Target, an OmdA domain containing protein: MNPLVFADADAFAAWLDEHHTQEEAIWLKIAKKGSPHRTLSNMDAVEVGLCYGWISSHRKPLDQDFFLQRYSRRRPRSPWSQVNKDLVAKLTADGRMRPPGQAEVDAAQADGRWT

Starting nanobody, numbered sequentially along the chain: EVQLVESGGGLVQPGGSLRLSCAASGFNFSSRFIAWFRQAPGKEREGVSGISGFSGKTYYADSVKGRFTISSDNAKNTVYLQMNSLRPEDTAVYYCARAKSYNVKSLTPESFDYWGKGTLVTVSS

Folding the sequences together gives this model.
């Protein structure tokens, strides 16, 4: 398994736009705070993922400059944290939500997982 | 139908300001990268500035940094170019264009699939 590296939120969004239904999970290689390297931040990755119905899970150490973060499509009936609900509200107000992410929100609202 | 409609061009004196607008329809701006290009008589079309509708990240050609500001209003599906400290060499037809992808590495015309008709900016005494 080879981790993917993205330069920024737009690069990850472009990848998800093309692959979000074809892949179930990937590992991101992300630069730690204070590293001399620049990559997509984990916070930006969380937001991009939510736009496409993807969520972070396991994290692995790699070295002093990077960590690995797993991202995957939400499973059916996956629970929603308040942090992620707040992020969805922000992303919606900014006009950034995409149809796959909205479908996951709608499903959670419809089956009572949202409230 | 995808449409990009520019407005706000006109005649202005050197040192003056103009604000260009690009109204988008037929697609959600938040899903695309939008850029301003310009073409002066006898010259090739060149990239001026761009903005990601997704991240809000902005790009500027070196010749306009510090003078031009790109912004967007996602609720109005509109991109703006505020042009300050205008110079005669800024005279051109300005075009709004939509990129094929969020992930735009450079402002080259080949990365863009839809174009507005343009709005003329003339900077002259």
């Amino acid at each position: 398994m080879n981790p993917l590296v993205f330069a920024d939120a737009d690069a990850f969004a472009a990848w998800l736009d093309e692959h979000h239904t074809q892949e179930e999970a990937i590992w991101l290689k992300i630069a730690k705070k204070g590293s001399p390297h620049r990559t997509l931040s984990n916070m930006d990755a969380v937001e991009v993922g939510l736009c496409y119905g993807w969520i972070s899970s396991h994290r692995k150490p790699l070295d002093q400059d990077f960590f690995l973060q797993r991202y995957s499509r939400r499973r059916p009936r996956s629970p929603w944290s308040q942090v992620n609900k707040d992020l969805v509200a922000k992303l919606t107000a900014d006009g950034r939500m995409r149809p796959p992410g909205q479908a996951e929100v709608d499903a959670a609202q419809a089956d009572g997982r949202w409230t | 139908e995808v449409q990009l409609v520019e407005s706000g061009g006109g005649l202005v004196q050197p040192g003056g300001s103009l604000r260009l607008s690009c109204a988008a329809s037929g697609f959600n701006f938040s899903s695309r990268f939008i850029a301003w290009f310009r073409q002066a008589p006898g010259k090739e079309r060149e990239g001026v500035s761009g903005i990601s509708g997704f991240s809000g990240k902005t790009y500027y050609a070196d010749s306009v940094k510090g003078r031009f500001t790109i912004s967007s209003d996602n609720a109005k599906n509109t991109v703006y170019l505020q042009m300050n400290s205008l110079r005669p060499e800024d005279t051109a037809v300005y075009y709004c264009a939509r990129a094929k992808s969020y992930n735009v590495k450079s402002l080259t015309p080949e990365s863009f699939d839809y174009w507005g008709k343009g709005t003329l900016v003339t900077v002259s005494s």

All structures and outcomes here are model predictions, not experimental results.

## Trial 1: Ser31

The binder with threonine in place of Ser31 is a predicted hit comparable to the parent sequence, meaning the best design so far. Either side chain at this CDR1 position rests against target Arg98, while binder Tyr102 loses contact with target Ala14. The extra methyl group finds no new partner, and the swap is not kept.

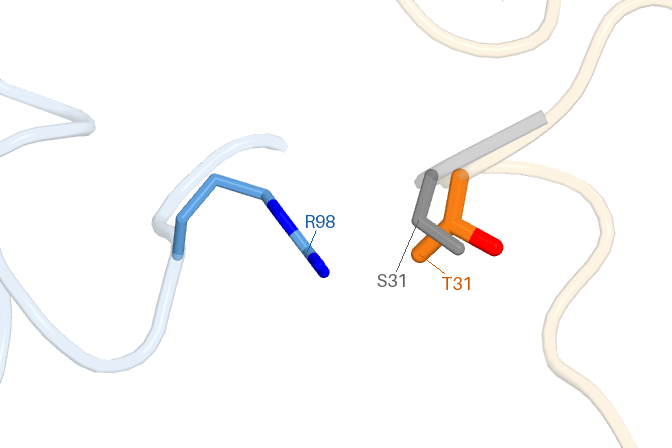
Threonine (new, orange) in place of Ser31 (old, gray), with target Arg98 (blue). Throughout, dashed lines are the polar contacts of just the one model drawn; the text counts only contacts that most of the models share.

## Trial 2: Ser101

The mutant with glycine in place of Ser101 is expected to bind less avidly than the parent sequence. This CDR3 serine only grazes target Ala14, yet the variant cannot be placed reliably on the target. Glycine may make the loop too flexible. Serine stays.

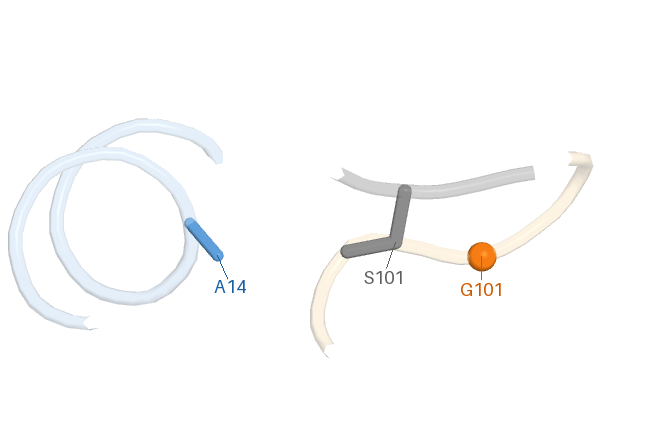
Glycine in place of Ser101, overlaid on the parent pose, with target Ala14.

## Trial 3: Asn103

With isoleucine in place of Asn103, predicted binding falls. The CDR3 asparagine lies against target Ala11, whereas the variant has no dependable binding pose, so its contacts cannot explain the loss. The swap is dropped.

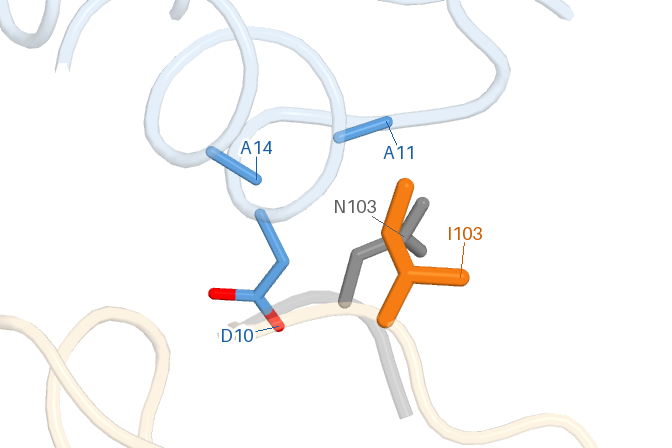
Isoleucine in place of Asn103, with target Asp10, Ala11 and Ala14.

## Trial 4: Ser101

Once tyrosine is in place of Ser101, the binder is predicted to grip more loosely than the parent sequence. Serine's glancing contact with target Ala14 gives way to an uncertain pose. Since both smaller and larger residues fare worse, the serine may help shape CDR3, and it is retained.

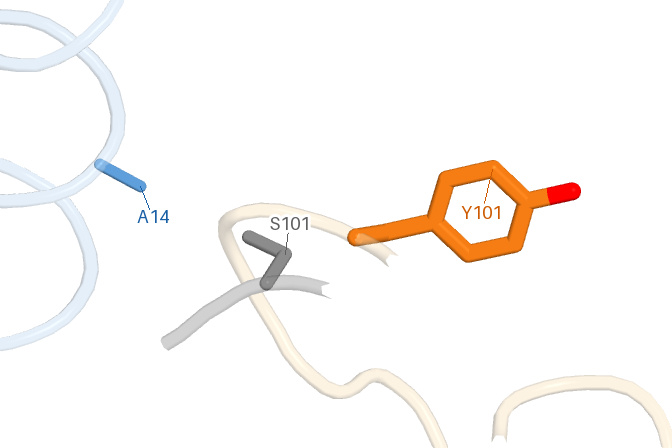
Tyrosine in place of Ser101, overlaid on the parent pose, with target Ala14.

## Trial 5: Ser52, Tyr102, Asn103 and Thr108

Arginine in place of Ser52, phenylalanine in place of Tyr102, glycine in place of Asn103 and proline in place of Thr108 leave the predicted interaction strength essentially undisturbed.

In a shifted pose, Arg52 touches target Asp10 without serine's hydrogen bond. Phe102, lacking a hydroxyl, loses the hydrogen bonds to target Tyr52 and Arg98 and sits on Ala11 and Ala14. Neither Gly103 nor Pro108 holds a lasting contact. Binder Ser31 gains a hydrogen bond to target Asp17, while Lys57 loses its salt bridge to target Asp8. Gains and losses may cancel, and none of the swaps is kept.

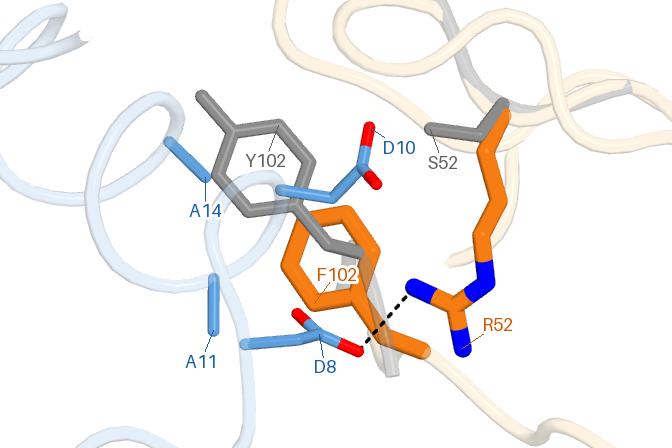
Phenylalanine in place of Tyr102 and arginine in place of Ser52, with the parent overlaid on the new pose and target Asp8, Asp10, Ala11 and Ala14.

## Trial 6: Tyr102

The binder with isoleucine in place of Tyr102 is a stronger predicted hit than the parent sequence. The CDR3 tyrosine covers target Asp10, Ala13 and Ala14 and hydrogen-bonds to target Tyr52 and Arg98. Isoleucine keeps only the packing against Asp10 and Ala13, and binder Ser31 eases away from target Arg98. Lost contacts do not explain a gain, though a compact aliphatic group may fit this alanine-rich helix more comfortably. Ile102 is carried forward.

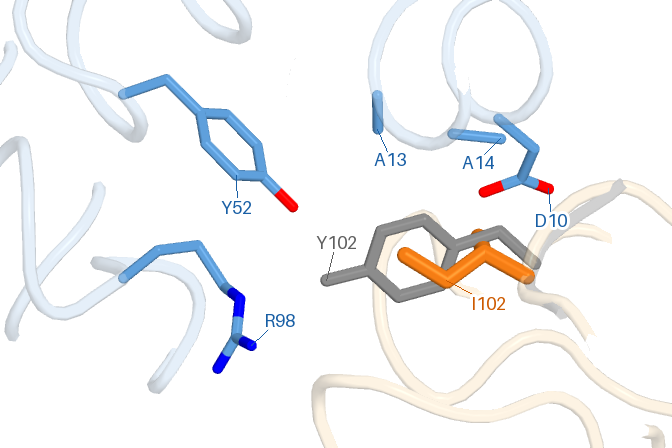
Isoleucine in place of Tyr102, with target Asp10, Ala13, Ala14, Tyr52 and Arg98.

## Trial 7: Ser31

The mutant with glutamate in place of Ser31 is expected to bind much as the parent sequence does. Glutamate leans on target Arg98, which serine now only brushes, but no salt bridge appears despite the opposite charges. Ser31 stays.

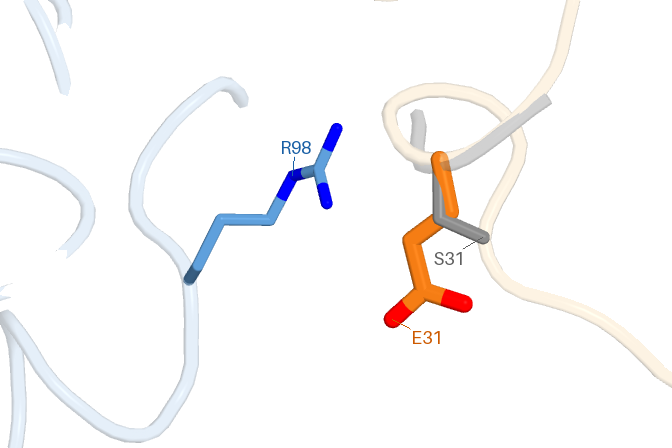
Glutamate in place of Ser31, with target Arg98.

## Trial 8: Ser52, Tyr59, Ser101 and Ile102

With arginine in place of Ser52, phenylalanine in place of Tyr59, alanine in place of Ser101 and valine in place of Ile102, predicted binding stays level.

The pose shifts, and Arg52 forms a salt bridge with target Asp8 as binder Lys57 loses its own, perhaps an even exchange. Val102 meets target Asp10 and Ala14 instead of Asp10 and Ala13. Binder positions 59 and 101 lose their marginal contacts. The parent sequence is unchanged.

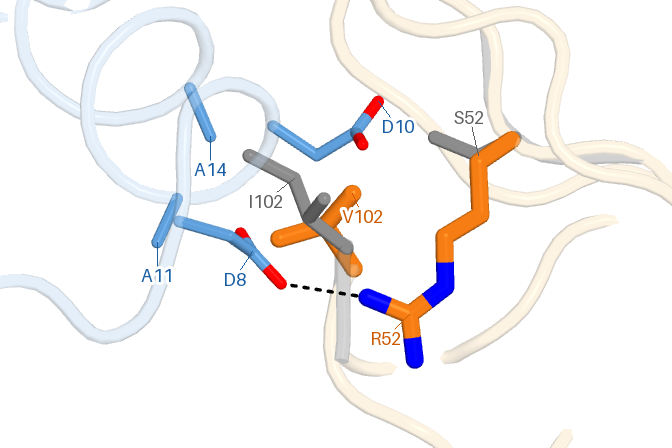
Valine in place of Ile102 and arginine in place of Ser52, with the parent overlaid on the new pose and target Asp8, Asp10, Ala11 and Ala14.

## Trial 9: Asn103

Once tyrosine is in place of Asn103, the binder is predicted to grip more tightly than the parent sequence. Asparagine reaches only target Ala11, while tyrosine spans Asp10 and Ala11. The binder's Ser55 backbone also gains a hydrogen bond to target Asp10, and Ile102 reaches target Asp17. A flat ring with a polar tip may suit this partly charged surface in a way isoleucine does not. Tyr103 is kept.

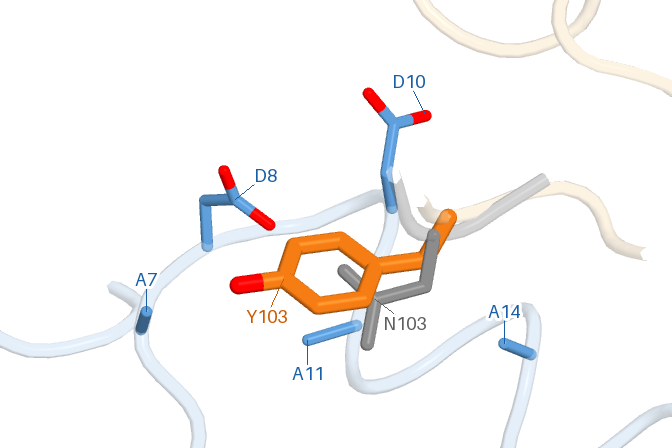
Tyrosine in place of Asn103, with target Ala7, Asp8, Asp10, Ala11 and Ala14.

## Trial 10: Phe54

Due to glycine in place of Phe54, the modelled interaction is severely undermined. The CDR2 phenylalanine nestles against target Ala13, Val48 and Cys51, and its backbone hydrogen-bonds to target Arg96. Without the ring, no reliable pose emerges, which suggests that it is a hydrophobic anchor. Phe54 stays.

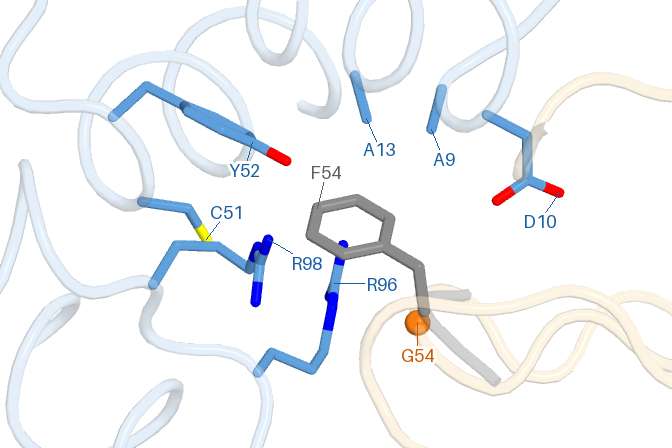
Glycine in place of Phe54, overlaid on the parent pose, with target residues including Ala13, Cys51 and Arg96.

## Trial 11: Ser30, Ser52, Phe54 and Tyr103

The binder with asparagine in place of Ser30, leucine in place of Ser52, tryptophan in place of Phe54 and histidine in place of Tyr103 is a weaker predicted hit than the parent sequence.

As the pose shifts, Asn30 settles against target Arg98, and Trp54 covers a wider patch that includes target Glu47 and Leu91. However, Leu52 cannot make serine's hydrogen bond to target Asp10, His103 scarcely reaches target Ala11, and binder Lys57 loses its salt bridge. These losses may outweigh the added packing, but no single swap can be blamed. All are discarded.

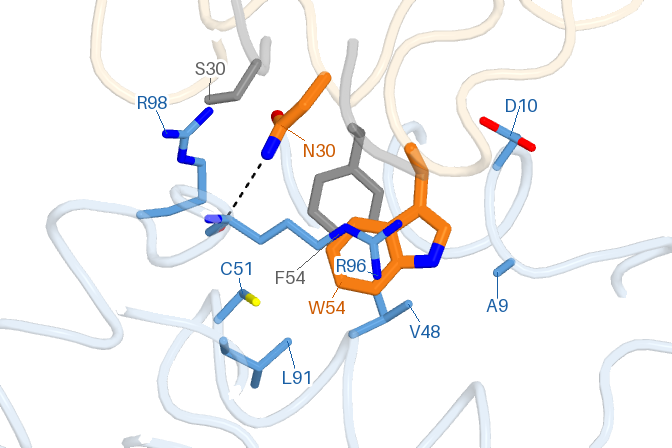
Tryptophan in place of Phe54 and asparagine in place of Ser30, with target residues including Val48, Cys51, Leu91 and Arg98.

## Trial 12: Ile102

The mutant with glutamate in place of Ile102 is expected to bind far less avidly than the parent sequence. Glutamate preserves the contacts with target Asp10, Ala13 and Ala14 and adds a hydrogen bond to the Ala14 backbone. It also brings a negative charge close to target Asp17, and repulsion probably dominates. The swap is rejected.

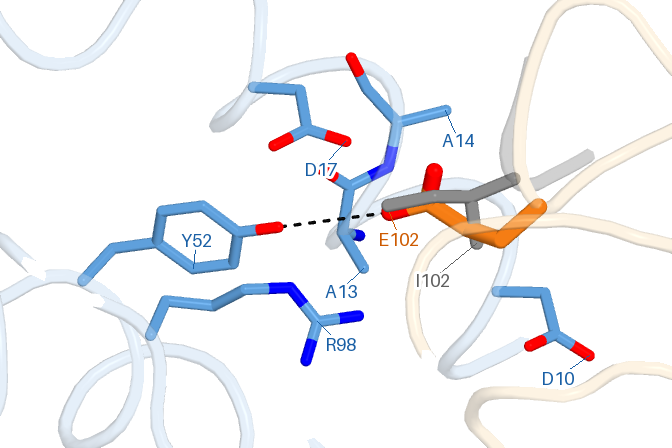
Glutamate in place of Ile102, with target residues including Asp10, Ala13, Ala14 and Asp17.

## Trial 13: Ile102

With serine in place of Ile102, predicted binding falls. Isoleucine lies along target Asp10, Ala13, Ala14 and Asp17, whereas serine merely skims the helix, and the binder's Ser55 backbone loses its bond to Asp10. Serine seems too small and polar to cover this surface, so Ile102 remains.

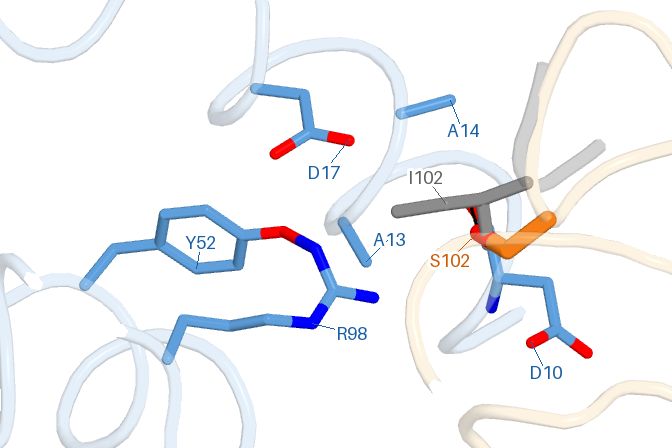
Serine in place of Ile102, with target residues including Asp10, Ala13, Ala14 and Asp17.

## Trial 14: Ser52

Once aspartate is in place of Ser52, the binder is predicted to grip more loosely than the parent sequence. The CDR2 serine hydrogen-bonds to target Asp10, while aspartate pairs with target Arg98 in a different pose. Repulsion from target Asp8 and Asp10 plausibly drives the rearrangement. The swap is dropped.

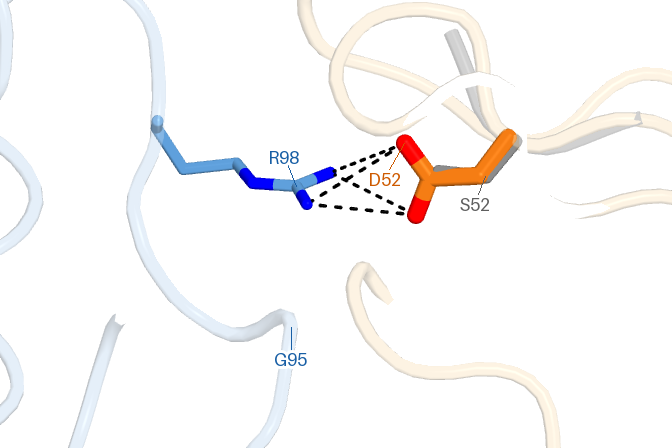
Aspartate in place of Ser52, with the parent overlaid on the new pose and target Gly95 and Arg98.

## Trial 15: Ser52, Lys57, Ile102 and Tyr103

Due to leucine in place of Ser52, arginine in place of Lys57, phenylalanine in place of Ile102 and aspartate in place of Tyr103, the modelled interaction is greatly undermined. The original residues engage the target between Asp8 and Asp17, but the variant's placement is uncertain. Another acid near target Asp10 may contribute, although the effects cannot be separated. None is kept.

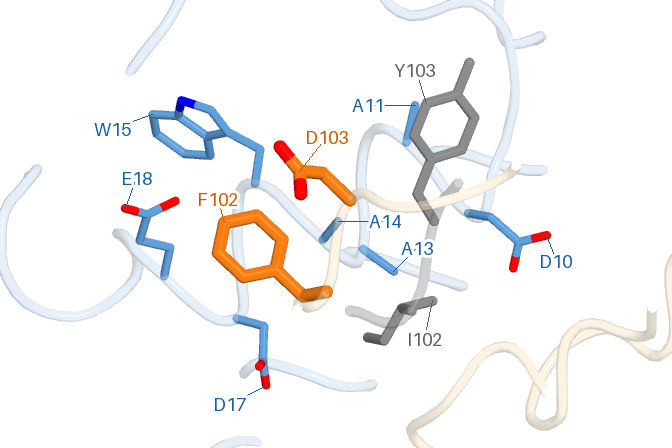
Phenylalanine in place of Ile102 and aspartate in place of Tyr103, overlaid on the parent pose, with target residues including Asp10, Ala11, Ala14 and Asp17.

## Trial 16: Ser52

The binder with lysine in place of Ser52 is a stronger predicted hit than the parent sequence. Lysine lies against target Asp10 instead of hydrogen-bonding to it. The pose shifts, bringing binder Asn28 onto target Arg98 and binder Ser31 into a hydrogen bond with target Asp17. In return, the binder loses the Lys57 salt bridge, the Phe54 backbone bond to target Arg96 and the Ile102 contact with target Ala13. Positive charge may suit this acidic patch even without a direct salt bridge. Lys52 is carried forward.

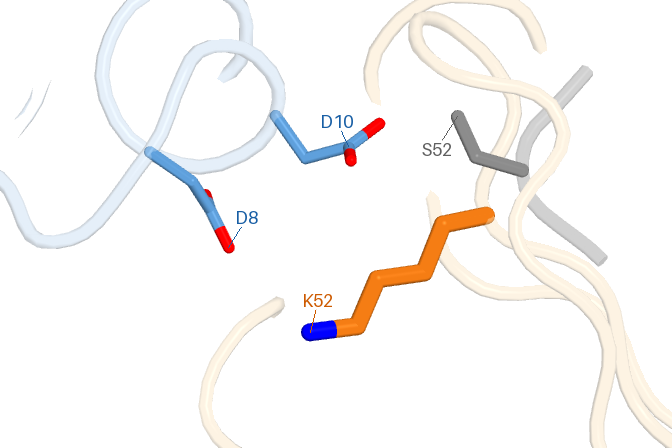
Lysine in place of Ser52, with target Asp8 and Asp10.

## Trial 17: Asn28, Phe29, Ser30 and Phe33

With threonine in place of Asn28, isoleucine in place of Phe29, tyrosine in place of Ser30 and proline in place of Phe33, all in CDR1, predicted binding rises.

Position 28 leaves target Arg98 to hydrogen-bond with Asp17. Where Ser30 hardly reaches the target, Tyr30 fits against target Tyr52, Arg96 and Arg98 and bonds to the Arg96 backbone. Positions 29 and 33 make no stable contact before or after. Binder Lys57 regains its salt bridge and framework Asn74 bonds to the target backbone at Gly95 and Met97, although binder Ser31 and Phe54 lose hydrogen bonds. Fuller engagement of this target loop may explain the gain, but no swap is isolated. All four are kept.

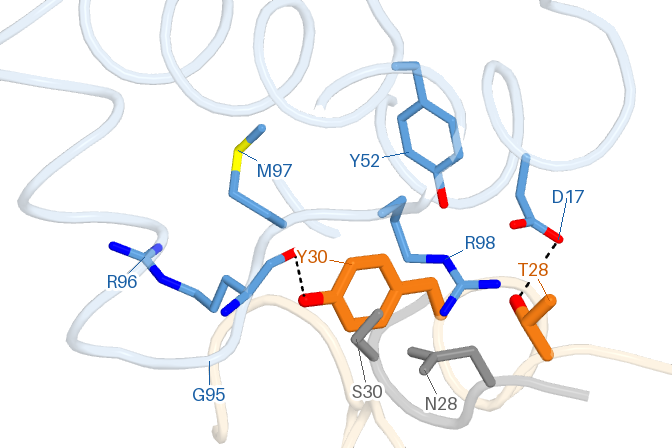
Tyrosine in place of Ser30 and threonine in place of Asn28, with target Asp17, Tyr52 and Gly95 through Arg98.

## Trial 18: Ile102

With phenylalanine in place of Ile102, predicted binding falls sharply. The ring retains isoleucine's contacts with target Ala11 and Ala14 but loses Asp10. Binder Thr28 no longer packs against target Asp17, Asn74 loses its bond to target Gly95, and Lys52 takes over the target Asp8 salt bridge from Lys57. The bulkier group may unsettle the wider interface, despite new contacts between binder Phe54 and target Asp10. Ile102 stays.

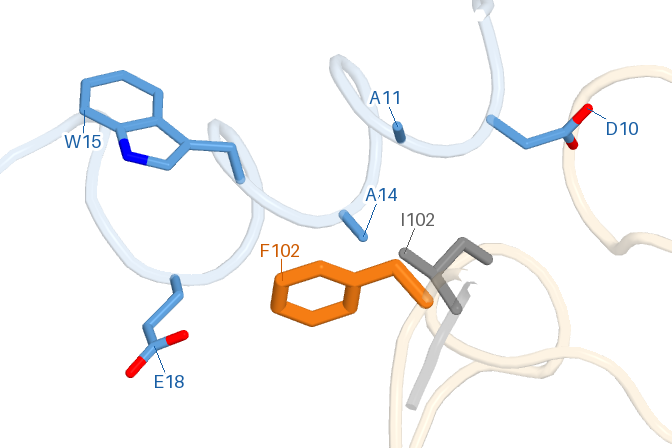
Phenylalanine in place of Ile102, with target Asp10, Ala11, Ala14, Trp15 and Glu18.

## Final design and target preferences

The best design comes from trial 17 and is predicted to bind far better than the start: EVQLVESGGGLVQPGGSLRLSCAASGFTIYSRPIAWFRQAPGKEREGVSGIKGFSGKTYYADSVKGRFTISSDNAKNTVYLQMNSLRPEDTAVYYCARAKSIYVKSLTPESFDYWGKGTLVTVSS

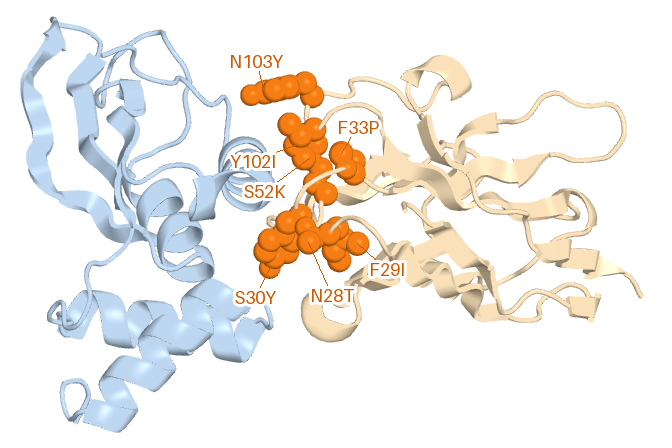
The final complex, with the target pale blue, the binder pale orange and side chains that differ from the start as orange spheres.

The predictions favor a binder that covers the target's acidic, alanine-rich stretch from Asp8 to Asp17 and its Gly95 to Arg98 loop. Binder Phe54 appears to be the hydrophobic anchor, lying against target Ala9, Ala13, Val48 and Arg96. CDR3 does best with a medium-sized aliphatic residue, isoleucine, at 102 and tyrosine at 103. Binder Lys52, Ser55 and Lys57 offer positive charge and hydrogen bonds to target Asp8 and Asp10. Binder Thr28 bonds to target Asp17 while Tyr30 and Asn74 hold the target loop, though the CDR1 swaps are supported only as a set with Ile29 and Pro33.

Binder position 31 tolerates threonine or glutamate in the earlier designs, without benefit. The predictions disfavor removing the ring at 54, acids at 52 or 102, serine or aromatic residues at 102, isoleucine at 103, and glycine or tyrosine at 101.